# Designing a minibinder against an RRM domain of mouse Msx2-interacting protein

A tryptophan on the face of a β-sheet is the most distinctive residue of the site studied here, on an RNA recognition motif (RRM) of mouse Msx2-interacting protein. Around it lie a phenylalanine, several charged side chains and a glycine-rich loop. Every structure and outcome below was computed, and none was measured.

Target sequence: RHLWVGNLPENVREEKIIEHFKRYGRVESVKILPKRGSEGGVAAFVDFVDIKSAQKAHNSVNKMGDRDLRTDYNEP

Starting minibinder, 72 residues: SEARARRALRELMRDLEEAFEEARRTGDAREFYAYKGFIAQWAEDYPGERFERDARRAWRRYRELRRELLAQ

In the starting model, helix 2 of the binder lay across the site. Its Phe38 sat between target Trp4 and the loop carrying target Lys35, while its Lys36 paired with target Asp72, and its Glu44 and Asp45 with target Arg70. From helix 1, Leu12 and Asp15 met target Lys35. Each candidate was made from the best design so far, called the template. Residues belong to the binder unless identified as the target's.

(1) A8Y with Q41E gave a better predicted binder, which became the template. In helix 1, Ala8 had only grazed target Ser38, whereas tyrosine lay against the loop and hydrogen-bonded to the backbone of target Arg36 and Ser38. In helix 2, Glu41 stayed against target Trp4 and added a salt bridge to target Arg70 and a hydrogen bond to the backbone of target Ser38. Either mutation could have helped by securing the loop.

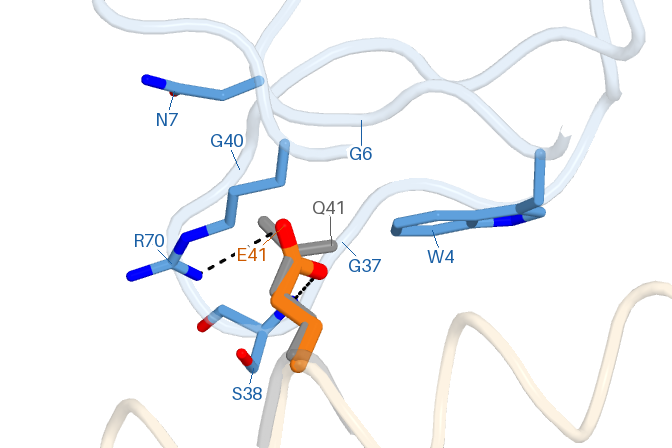
Q41E near target Trp4, Ser38 and Arg70, with the old side chain gray, the new one orange and target residues blue. These views use one predicted model apiece and draw its polar contacts as dashes; the discussion ignores those that don't recur across predictions.

(2) Y62F was predicted to improve binding and was carried forward. Neither ring at this helix 3 position made a lasting contact with the target, so the interface did not explain the gain. Removing the hydroxyl may have suited the binder's own packing.

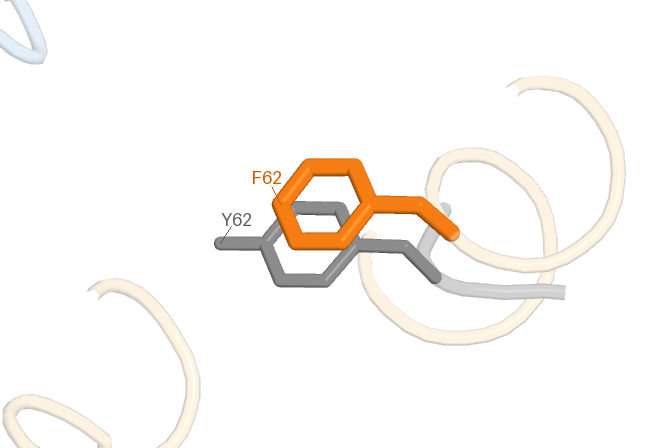
Y62F, with no target residue close enough to be drawn.

(3) R4Q underperformed in silico and was dropped. Arg4, early in helix 1, had brushed target Ser38, and glutamine made no persistent contact, although Tyr8 now reached target Lys35. These small changes offered no clear reason for the loss.

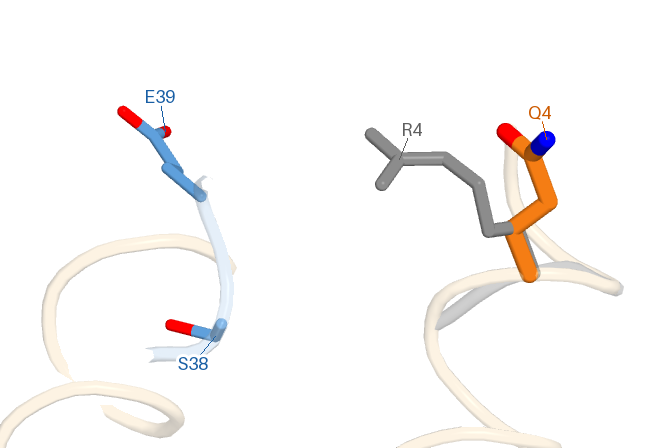
R4Q beside target Ser38 and Glu39.

(4) R30K left predicted binding essentially unchanged, and the template stood. In helix 2, lysine rested against target His2 as arginine had, adding contact with target Phe45 and a salt bridge to target Asp47. The new ion pair may have repaid little more than the cost of displacing water.

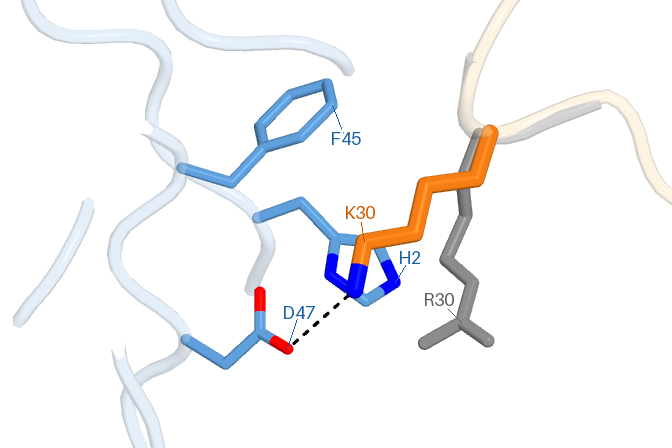
R30K with target His2, Phe45 and Asp47.

(5) Combining R30N and W42Q produced a large predicted loss. In the template, these helix 2 residues had leaned on target His2 and Ser38, respectively, but the candidate could not be placed reliably on the target. Smaller amides may have given up useful packing, though the two effects could not be separated.

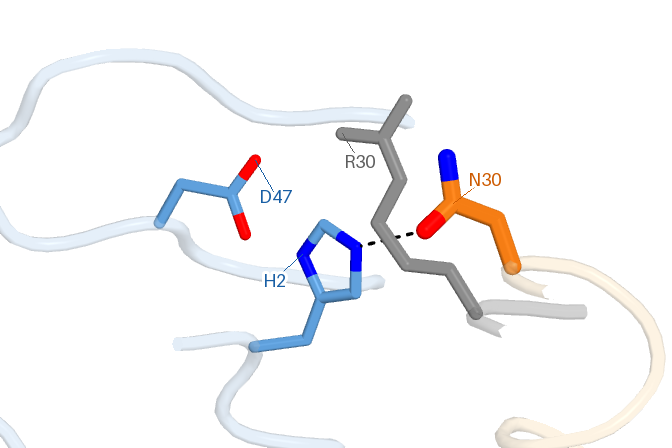
R30N near target His2 and Asp47.

(6) E41R was expected to reduce affinity sharply. Glu41 had touched target Trp4, bonded to the backbone of target Ser38 and paired with target Arg70; with arginine, no trustworthy binding mode emerged. A long cation probably fitted poorly beside the target's own arginine.

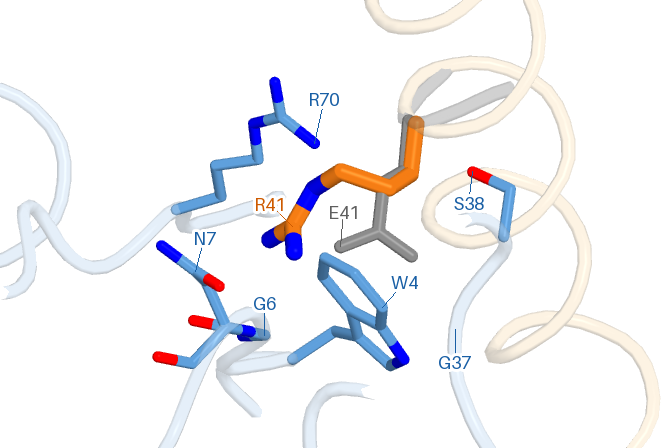
E41R laid onto the template's pose, with target Trp4, Ser38 and Arg70.

(7) The L12E candidate was a far poorer predicted binder. Leu12 in helix 1 had rested against target Lys35, and its replacement left the complex uncertain. Although glutamate might seem a natural partner for lysine, the position probably needed a nonpolar surface, against the lysine's hydrocarbon stem or within the binder.

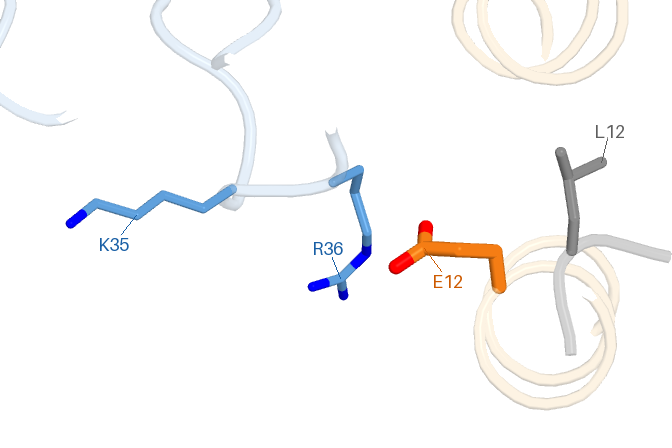
L12E beside target Lys35 and Arg36.

(8) Together, G37P, W42F and F62Y were predicted to impair binding. Pro37 pressed on target Trp4 and Asp72, which glycine had scarcely reached, and Tyr62 hydrogen-bonded to target Glu75, but Phe42 kept little of the tryptophan's contact with target Ser38. Proline may have strained helix 2, and reversing the earlier Y62F mutation may also have contributed.

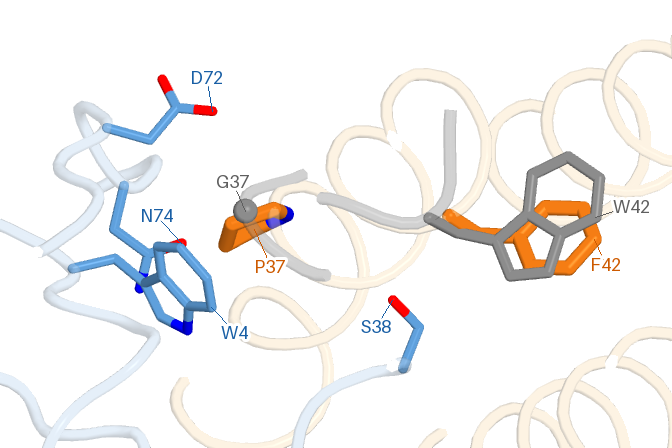
G37P and W42F with target Trp4, Ser38, Asp72 and Asn74.

(9) G37M with E44L underperformed the template in silico. Met37 spread across target Trp4, Asp72 and Asn74, and Glu31 paired with target Lys31. However, Leu44 gave up the salt bridge to target Arg70, and Lys36 lost its own to target Asp72. Methionine may have crowded the latter pair apart.

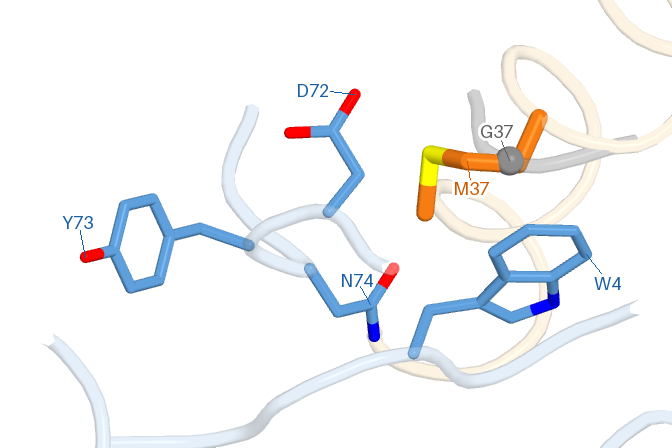
G37M among target Trp4, Asp72, Tyr73 and Asn74.

(10) A large predicted loss followed Y8H, Y33T and F38D. Tyr8 had held the target loop, Tyr33 had met target Asn74, and Phe38 had nestled among target Trp4, Leu33, Lys35, Gly37 and Ala43. The candidate had no dependable placement. Burying aspartate in that largely nonpolar hollow was a plausible cause, though not isolated here.

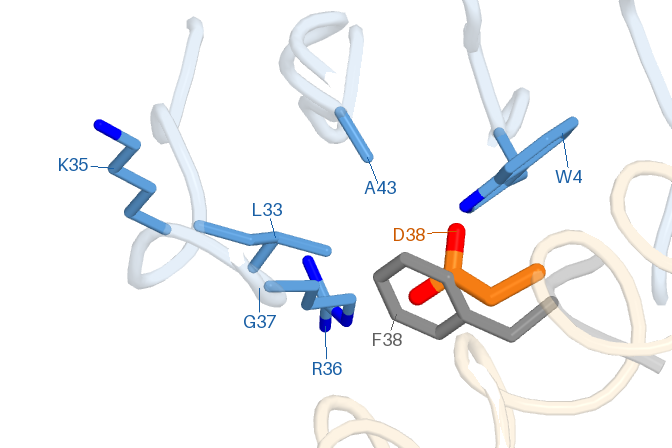
F38D with target Trp4, Leu33, Lys35 and Ala43.

(11) The candidate carrying E31I, F38Y and E41N, all in helix 2, outperformed the template in silico and replaced it. Tyr38 kept a ring against target Trp4, Lys35 and Ala43 and added a hydrogen bond to that lysine's backbone. Asn41 remained on target Trp4 and exchanged the salt bridge with target Arg70 for hydrogen bonding. Ile31 just reached target Phe45, where glutamate had made no stable contact. No single mutation could be credited.

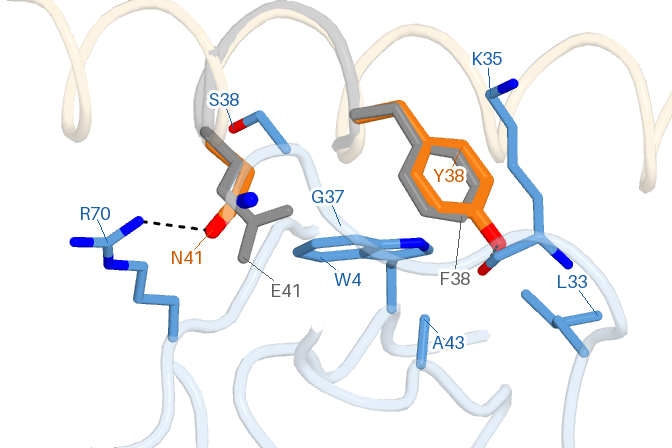
F38Y and E41N with target Trp4, Lys35, Ala43 and Arg70.

(12) Y8L, K36H and D45Y were predicted to impair binding severely. Leu8 could not reproduce the tyrosine's hydrogen bonds to the target loop. His36 hydrogen-bonded to target Asp72 in place of a salt bridge, and Tyr45 merely leaned on target Glu39, abandoning polar links to target Ser38, Glu39 and Arg70. Leu12, Asp15 and Tyr35 also released target Lys35, suggesting widespread loosening.

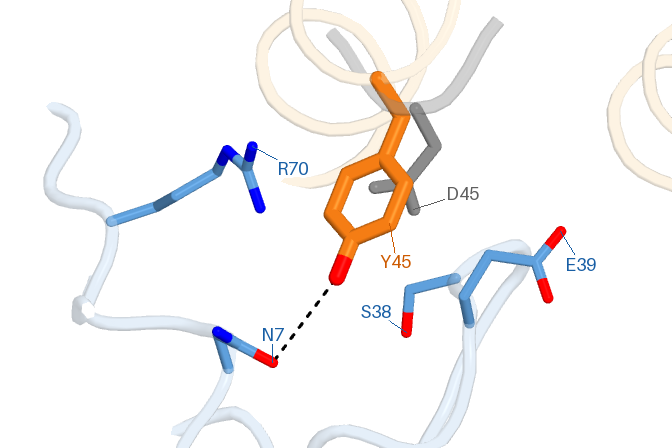
D45Y near target Ser38, Glu39 and Arg70.

(13) K36N alone gave a much poorer predicted binder. Asparagine hydrogen-bonded to target Asp72 and touched target Asn74, but the lysine's salt bridge was gone, and Tyr33 parted from target Asn74. This single mutation suggested that a short, neutral donor could not replace a long, charged one opposite the aspartate.

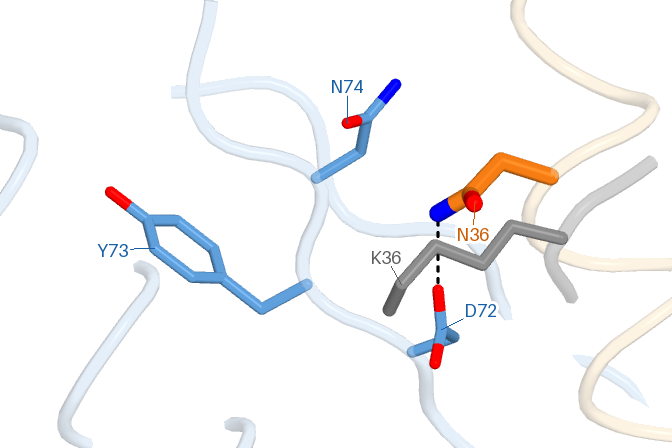
K36N beside target Asp72, Tyr73 and Asn74.

(14) With Y35F, K36R and E44H, the design underperformed greatly in silico. Phe35 lost the tyrosine's contact with target Lys35. Arg36 preserved the salt bridge to target Asp72 but not the close packing, and His44 replaced an ion pair with a hydrogen bond to target Arg70. Asp45 also loosened its hold on target Glu39. Several modest disruptions may have added up.

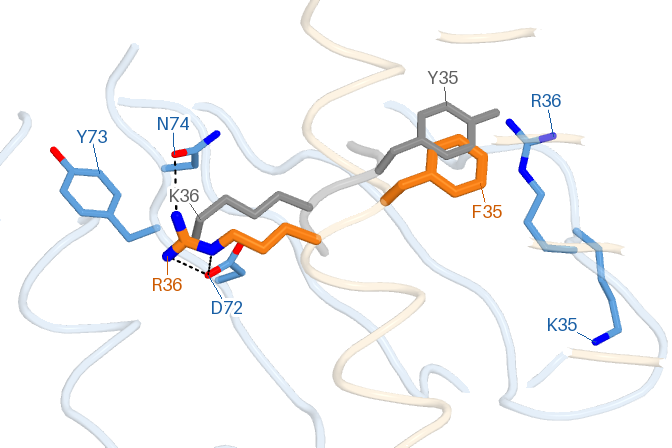
K36R and Y35F with target Lys35, Arg36 and Asp72.

(15) A29D, G37A and N41E were expected to reduce affinity substantially. Position 29, in a binder loop, stayed out of contact. Glu41 recovered its salt bridge to target Arg70, and Ala37 settled against target Trp4 and Asp72, while Lys36 packed less closely on that aspartate. Crowding at position 37 or the removal of Asn41 may have mattered, but the contacts did not explain so large a loss.

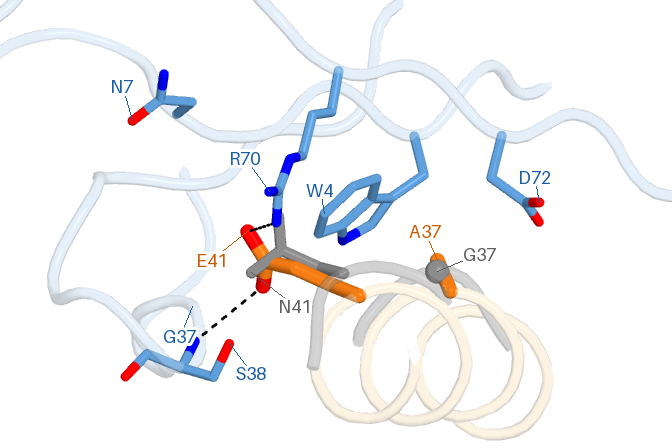
N41E and G37A with target Trp4, Ser38, Arg70 and Asp72.

(16) Y8E, E44R and Y46N brought a heavy predicted loss. Glu8 no longer held the target loop, Asn46, just beyond helix 2, lost the hydrogen bond to target Glu39, and Arg44 set a positive charge beside target Arg70. The binder shifted, and Leu12 and Asp15 left target Lys35. Repulsion and weaker anchoring may both have contributed.

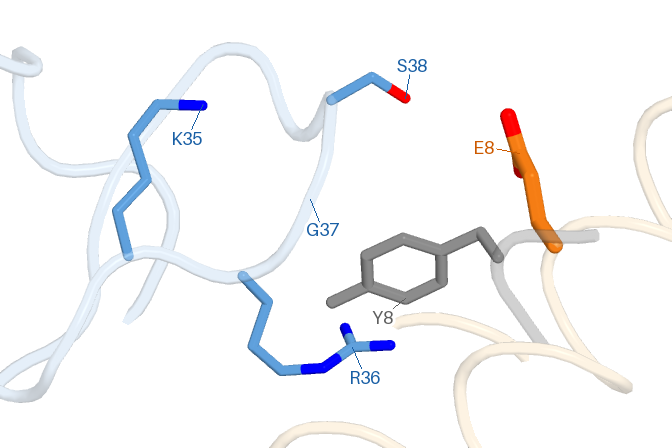
Y8E beside target Lys35, Arg36, Gly37 and Ser38.

(17) A29D, E44H and D45N were expected to enhance affinity, and all were retained. Asp45 had sat close to the like charge of target Glu39, whereas neutral Asn45 hydrogen-bonded to it and to target Ser38. Asn41 also gained a bond to target Glu39, as Tyr46 lost one. His44 lay against target Arg70 and hydrogen-bonded to it, while Asp29 remained out of contact. Relief of repulsion plausibly outweighed the lost salt bridges to that arginine. A29D and E44H had each appeared in a rejected candidate, but D45N was never tested alone.

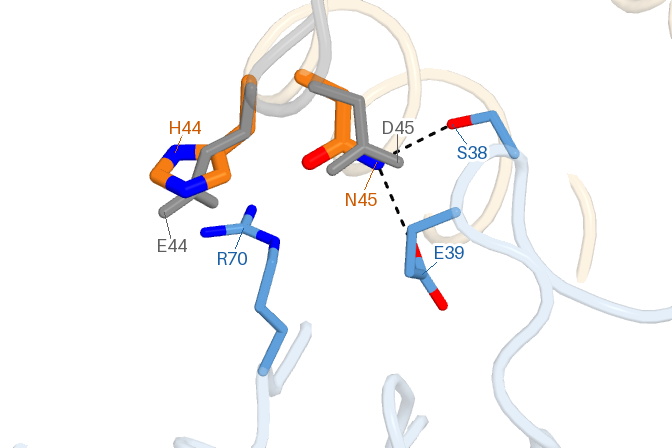
D45N and E44H with target Ser38, Glu39 and Arg70.

(18) Y38D was predicted to impair binding drastically. Tyrosine had filled the space among target Trp4, Lys35, Gly37 and Ala43, and with aspartate no credible complex was obtained. The small carboxylate probably left the hollow underfilled while introducing a poorly solvated charge.

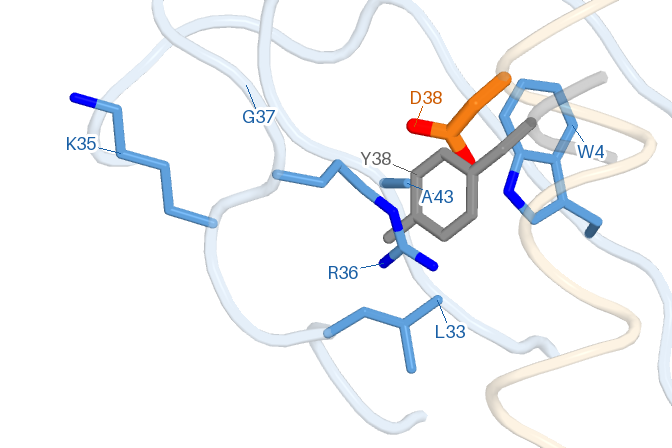
Y38D among target Trp4, Lys35, Gly37 and Ala43.

Candidate 17 was the best design overall, a far better predicted binder than the starting sequence, with a confidently modelled interface. It carried A8Y, A29D, E31I, F38Y, Q41N, E44H, D45N and Y62F.

Final sequence: SEARARRYLRELMRDLEEAFEEARRTGDDRIFYAYKGYIANWAHNYPGERFERDARRAWRRFRELRRELLAQ

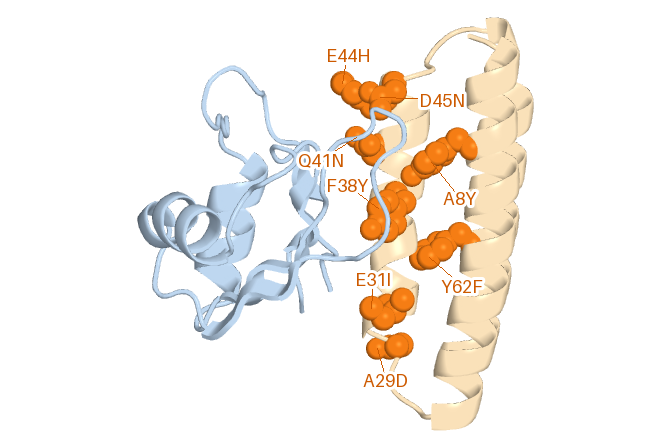
The final complex, with the target pale blue, the binder pale orange and side chains that differ from the start as orange spheres.

The predictions favored an aromatic ring at binder position 38, between target Trp4 and the loop, and a nonpolar leucine at 12 against target Lys35, accompanied by Asp15 and Tyr35. They also favored lysine at 36 opposite target Asp72 and a compact polar residue at 41 beside target Trp4 and Arg70. Single mutations supported the importance of positions 12, 36, 38 and 41, as well as phenylalanine at 62, outside the final interface. Combined mutations pointed less firmly to tyrosine at 8, bonding to the target loop's backbone, and to neutral hydrogen-bonding residues at 44 and 45, where target Glu39 and Arg70 presented opposite charges close together.

The models disfavored acids at 12 and 38, arginine facing target Arg70, and replacement of Lys36. Every candidate that enlarged Gly37 was also a poorer predicted binder despite added packing, although each carried other mutations, so glycine remained the safer choice there.